Scientist: Our target is the small subunit of exodeoxyribonuclease 7 from Thermodesulfobacteriota. The site spans a glutamate-rich helical surface and the N-terminal loop, and our binder is a nanobody, numbered sequentially along its chain.

Target: MKSKMKFEDALVELKEIIKKLESGNLPLEDSIKLFQEGTELISFSHKKLSEIRKKVEILVEKNGETAFEDFEPES

Starting nanobody: QVQLQESGGGLVQAGGSLRLTCALSERILSFTYLGWFRQPPGKEREFVASLRPLIDIPHYTDSVKGRFTISRDNAENTLYLQMNSLKTEDTAVYYCAANRSVLYVDEEYYAYWGQGTQVTVSS

Structure prediction before any mutation:
Amino acid sequence: MKSKMKFEDALVELKEIIKKLESGNLPLEDSIKLFQEGTELISFSHKKLSEIRKKVEILVEKNGETAFEDFEPES
Amino acid sequence: QVQLQESGGGLVQAGGSLRLTCALSERILSFTYLGWFRQPPGKEREFVASLRPLIDIPHYTDSVKGRFTISRDNAENTLYLQMNSLKTEDTAVYYCAANRSVLYVDEEYYAYWGQGTQVTVSS
Repeated sequence: MKSKMKFEDALVELKEIIKKLESGNLPLEDSIKLFQEGTELISFSHKKLSEIRKKVEILVEKNGETAFEDFEPES
Repeated sequence: QVQLQESGGGLVQAGGSLRLTCALSERILSFTYLGWFRQPPGKEREFVASLRPLIDIPHYTDSVKGRFTISRDNAENTLYLQMNSLKTEDTAVYYCAANRSVLYVDEEYYAYWGQGTQVTVSS
């Protein structure tokens, strides 16, 4: 079974990657590799946020569906 | 073909120090994670330390924090584990390993492994 890093750890990694890239102290080859790792972490983080958004949307649907949805009052 | 070879193991008294060396056949910076794992007698192999070589971030299991230091020499393609204040529970076969995945951090995703070096800590 695959085990992925936690969302919070991915953000810490991204912060350090950005710091390293901004320093300008890496050869081009190594900078490209680090950038690619950063794009993987961004994609992972985006997926985790999308999962959280879907969970929030489900909760809003269950708790607030009478406020916004296909509820058809007689009045 | 990626090859990893550990050296520097041996017998040491509790409280002593050893430095493990891992020679890699490719550039250190071509890997995403470099790590040390150990297998105590009669137990499963466990994580000890890892290094993100491009951003120079180490990680350690709790039982070795403050005592062990992971490091590397990019020019020599060599990974190190400095082990200080050794305890009898540090007795194990120590393995170096390498990984090219940033997201899959568990032991099973390390694709390249050395043969291991025995560390024995006597009381």

Colleague: All structures and outcomes here are computed predictions, with no experimental measurements behind them. Initially, CDR1 and CDR2 meet the target's helices, while CDR3 reaches from the helices to the loop. Each candidate is compared with the parent, the best design so far.

Scientist: What happens with R52G in CDR2 and D106Y in CDR3?

Colleague: The modelled interface deteriorates sharply, and no reliable pose emerges. Glycine cannot replace R52's salt bridges to target E13 and E37, while tyrosine adds bulk where D106 hydrogen-bonds to target S3. Either could be responsible.

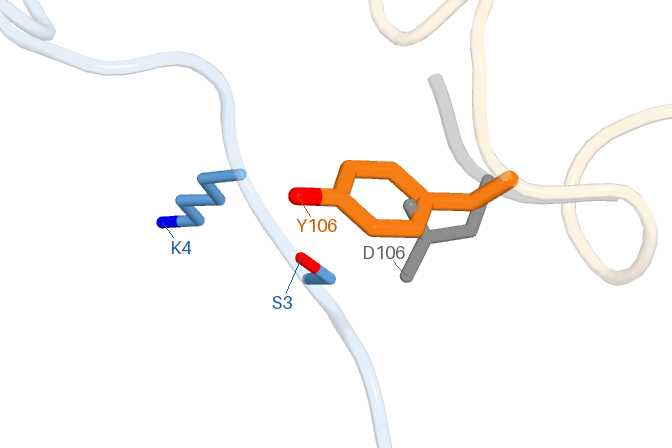
D106Y near target S3 and K4, overlaid on the parent's pose, with the old side chain gray, the new orange and target residues blue. Each close-up shows one of several predicted models, with close polar atoms joined by dashes; the description keeps to bonds found in a majority of the models.

Scientist: And I55Q in CDR2 with Y109W in CDR3?

Colleague: That is computed to be unfavorable, with an uncertain pose. I55 rests against target E16, I17, K20 and L34, a partly hydrophobic patch that may suit glutamine poorly. Tryptophan also enlarges the ring lying against target K2.

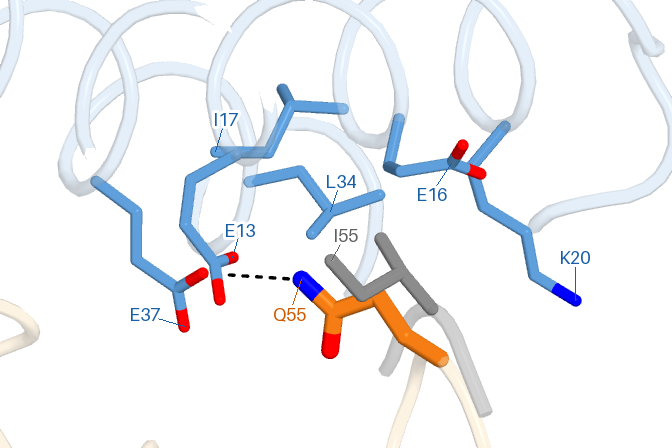
I55Q with target I17, K20 and L34.

Scientist: How about T32G in CDR1 and L103M in CDR3?

Colleague: The modelled interface deteriorates. Glycine lacks the hydroxyl of T32, and the hydrogen bonds to target K33 and E37 disappear. Methionine packs against target E40 and F44, but L103's backbone bond to target M5 is lost.

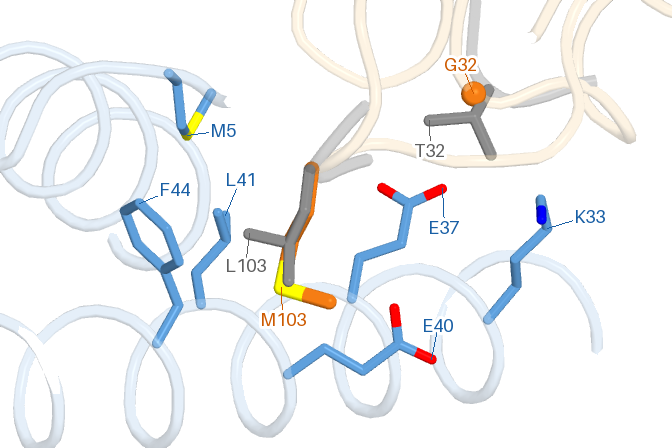
L103M and T32G with target M5, K33, E37 and F44.

Scientist: What about L54F in CDR2 and Y104F in CDR3?

Colleague: The prediction hardly moves. F54 keeps leucine's contacts with target D30, K33 and L34 and adds L26. F104 still touches target K4 but loses tyrosine's hydrogen bond, and binder T32 loses its bonds too. Gains and losses may cancel, and the parent stays.

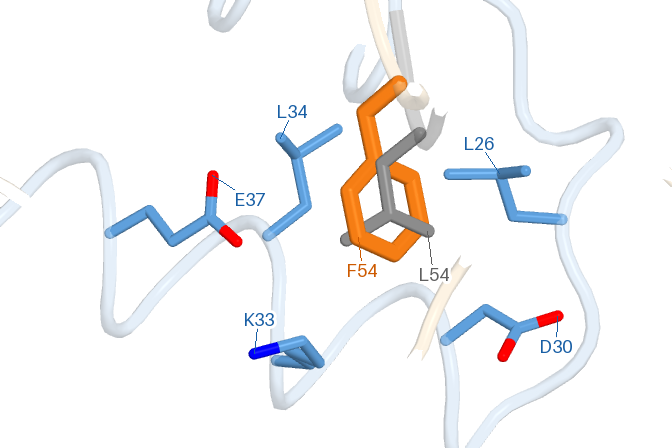
L54F with target L26, D30, K33 and L34.

Scientist: Suppose we combine R52N and Y104E?

Colleague: The pair is computed to be unfavorable. Neutral asparagine hydrogen-bonds to target E37 but cannot make arginine's salt bridges. E104 loses the ring's packing against target K2 and K4, and binder L103's backbone bond also goes.

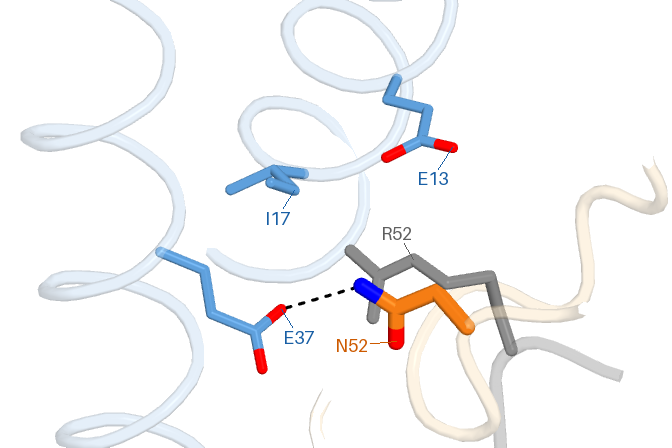
R52N with target E13, I17 and E37.

Scientist: What do R27I in CDR1 and D106R do?

Colleague: They are computed to be strongly unfavorable, leaving no dependable pose. Isoleucine removes the charge that pairs with target E29 and D30. Arginine replaces an acid beside target K2 and K4, which might repel it.

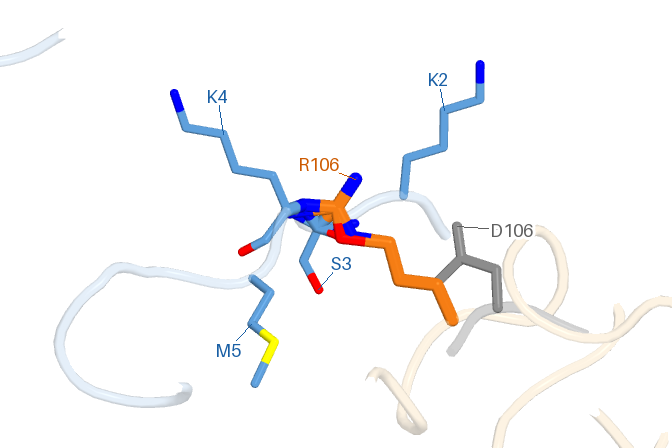
D106R with target K2, S3, K4 and M5.

Scientist: And T32P with D106G?

Colleague: The modelled interface is essentially unchanged, so neither is kept. Proline trades threonine's hydrogen bonds for packing against target E37. Glycine gives up the bond to target S3 but pairs backbone to backbone with K2, possibly compensating.

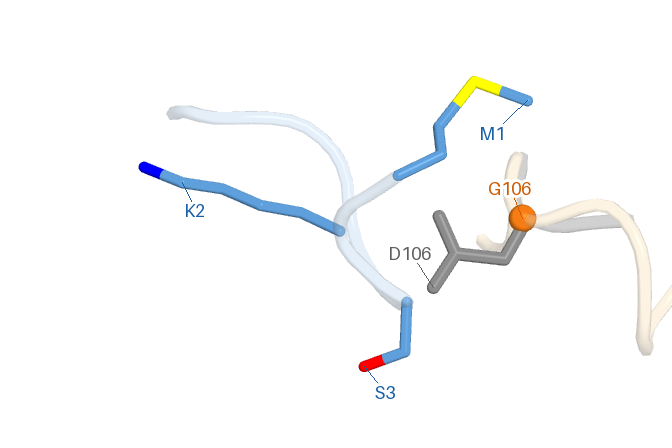
D106G with target M1, K2 and S3.

Scientist: How does T32R fare with Y104H?

Colleague: The modelled interface deteriorates, and the pose is too uncertain to show why. Arginine is much longer than the threonine bonded to target K33 and E37, and histidine offers target K2 and K4 a smaller, more polar ring.

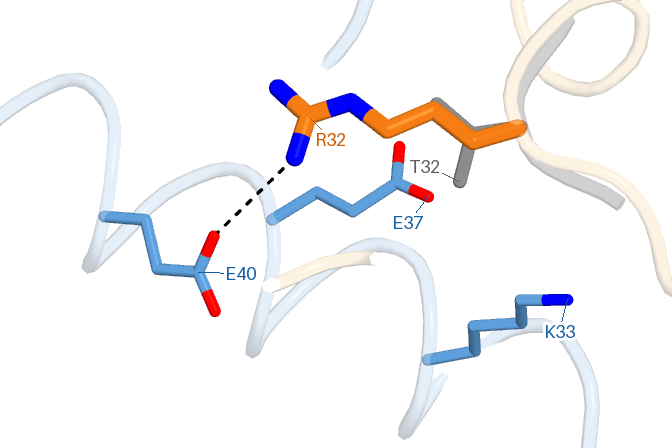
T32R with target K33, E37 and E40.

Scientist: What about D106S and E108N, both in CDR3?

Colleague: Together they are computed to be unfavorable. Serine touches target S3 without aspartate's hydrogen bond, and N108 loses a faint contact with target M1 and K2. Removing both acids may weaken attraction to this lysine-rich loop.

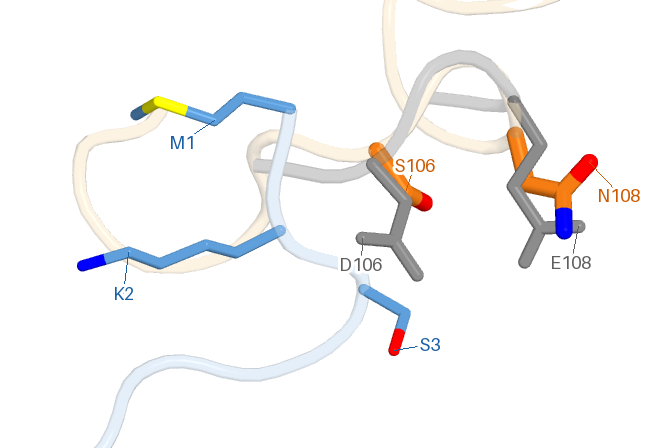
D106S and E108N with target M1, K2 and S3.

Scientist: And I55L with V105P in CDR3?

Colleague: The modelled interface improves, making this the parent. The contacts explain little: leucine covers the same target residues as isoleucine, and proline loses valine's marginal contact with target S3 and M5. Proline might help by stiffening CDR3.

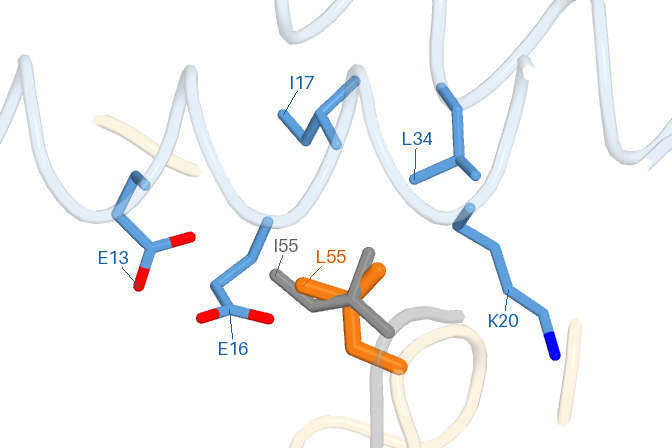
I55L with target E16, I17, K20 and L34.

Scientist: What does I57R in CDR2 do alongside D106G?

Colleague: This is computed to be favorable, and both carry forward. I57 only packs against target E16, whereas arginine adds salt bridges to E13 and E16, complementing the acidic helix. D106 only grazes target K4 in the parent, while glycine makes a backbone bond with K2. Both plausibly contribute.

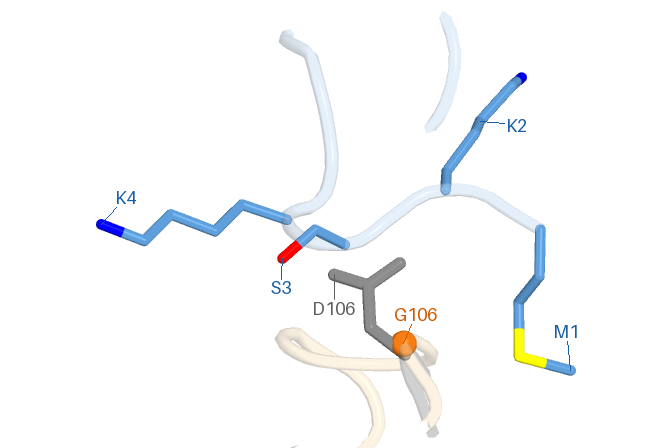
D106G with target M1, K2, S3 and K4.

Scientist: What if we take R57L with Y104D?

Colleague: The modelled interface deteriorates. Leucine still touches target E16 but forfeits the salt bridges. Aspartate replaces tyrosine's packing on target K4 with a salt bridge, which apparently does not compensate.

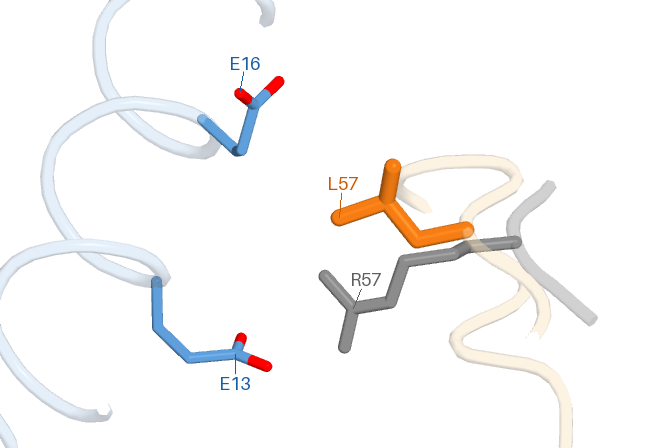
R57L with target E13 and E16.

Scientist: And V102L in CDR3 with Y104N?

Colleague: The combination is computed to be favorable and becomes the parent. Leucine meets target E37, E40 and L41 as valine does, perhaps filling the space better. Asparagine only brushes target S3 and K4, while binder P105 now packs against target M5. The gain comes despite binder T32 losing its hydrogen bonds.

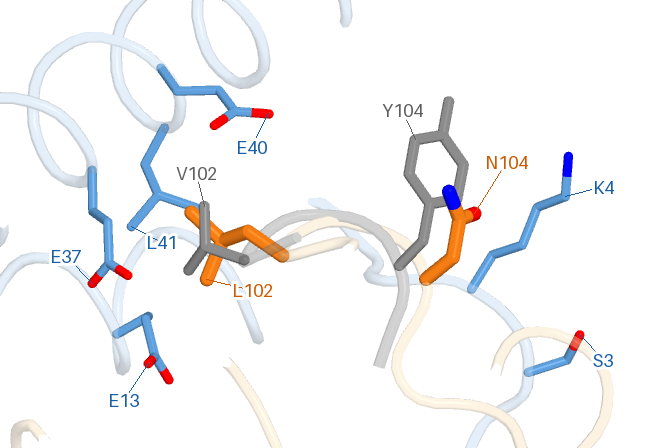
V102L and Y104N with target S3, K4, E37, E40 and L41.

Scientist: What about going back with L55I, plus S101N in CDR3?

Colleague: The computed result is about level, so the parent stands. Both isomers cover the same target patch around I17 and L34, and neither residue at binder position 101 makes lasting contact. That suggests either isomer serves at 55.

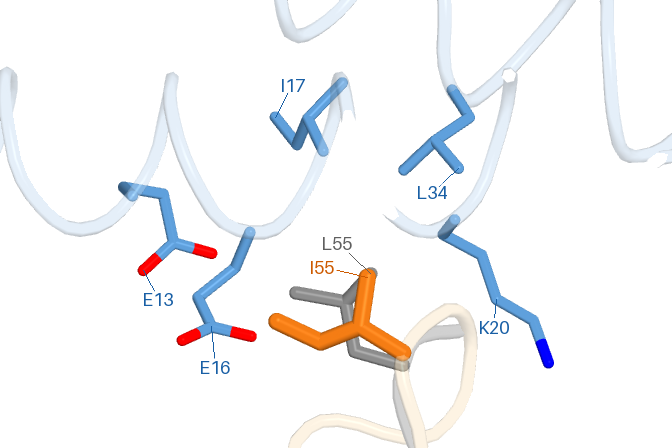
L55I with target E16, I17, K20 and L34.

Scientist: How do S50W and L55W in CDR2 fare?

Colleague: They are computed to be unfavorable. W50 reaches target M1, which serine does not. W55 gains target E13 but loses K20 and L34, so its ring may fit leucine's patch poorly.

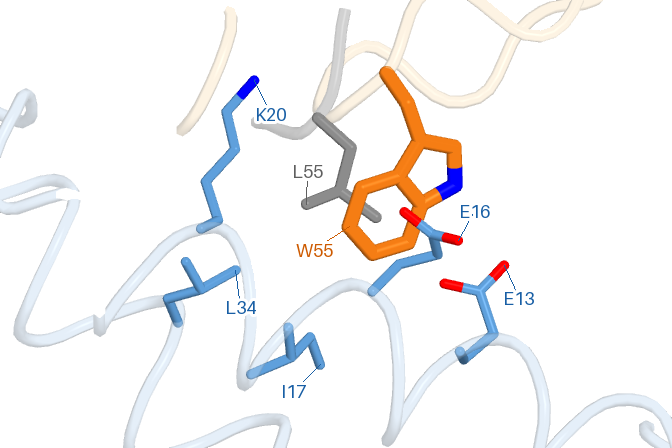
L55W with target E13, I17, K20 and L34.

Scientist: And L103K with N104H?

Colleague: The modelled interface deteriorates greatly, and the pose shifts. Lysine only skims target E40, losing leucine's packing on F44 and its backbone bond to M5, while histidine makes no stable contact. A charge probably suits that aromatic neighbor poorly, though histidine could share the blame.

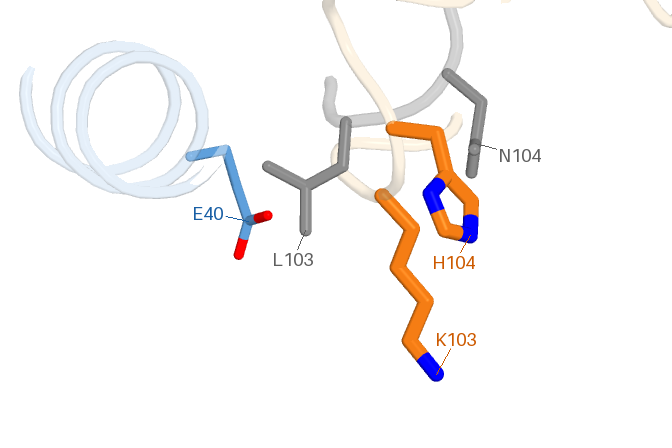
L103K and N104H near target E40, with the parent overlaid on the new pose.

Scientist: What about L29I in CDR1 and Y110F in CDR3?

Colleague: The prediction is effectively the same, and neither is adopted. Isoleucine sits more closely against target D30 and K33. Phenylalanine packs on target M1 as tyrosine does, suggesting the hydroxyl matters little, while binder P105 loses contact with target M5.

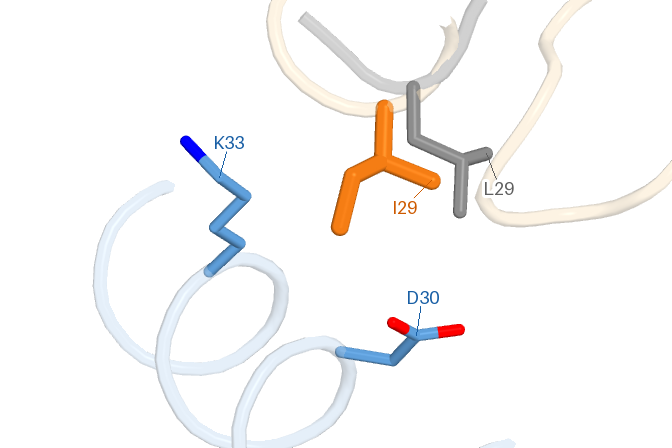
L29I with target D30 and K33.

Scientist: Which design comes out best overall?

Colleague: The one carrying I55L, I57R, V102L, Y104N, V105P and D106G. It is computed to be far more favorable than the start, with moderate confidence in its interface.

Final nanobody: QVQLQESGGGLVQAGGSLRLTCALSERILSFTYLGWFRQPPGKEREFVASLRPLLDRPHYTDSVKGRFTISRDNAENTLYLQMNSLKTEDTAVYYCAANRSLLNPGEEYYAYWGQGTQVTVSS

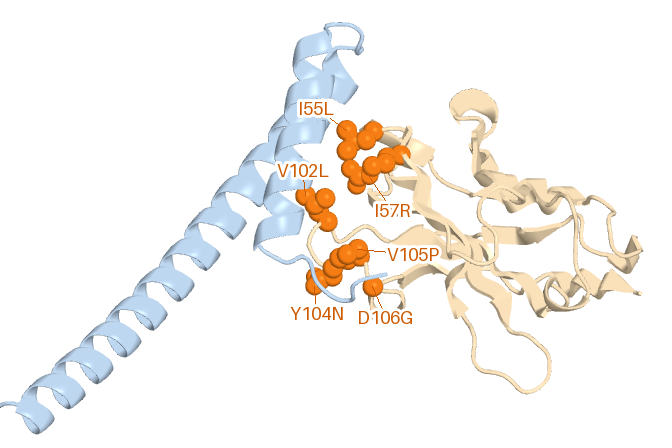
The final complex, with the target pale blue, the binder pale orange and substituted side chains as orange spheres.

Scientist: So what does this target want from a binder?

Colleague: Since substitutions come in pairs, individual preferences are inferences. The predictions favor positive charge against the acidic helices: binder R27 at target E29, R52 at E13 and E37, and R57 at E13 and E16. They also favor medium-sized hydrophobic side chains: binder L54 and leucine or isoleucine at 55 around target L34, L102 against L41, and L103 against F44.

At the target's N-terminal loop, they favor backbone bonds from binder L103 and G106, packing from P105, and aromatic rings around target M1, supplied by binder Y110 and framework F37 and F47. Binder position 104 needs no large ring. They argue against removing those arginines, placing glutamine or tryptophan at binder position 55, lysine at 103, acids or histidine at 104, or bulky side chains at 106.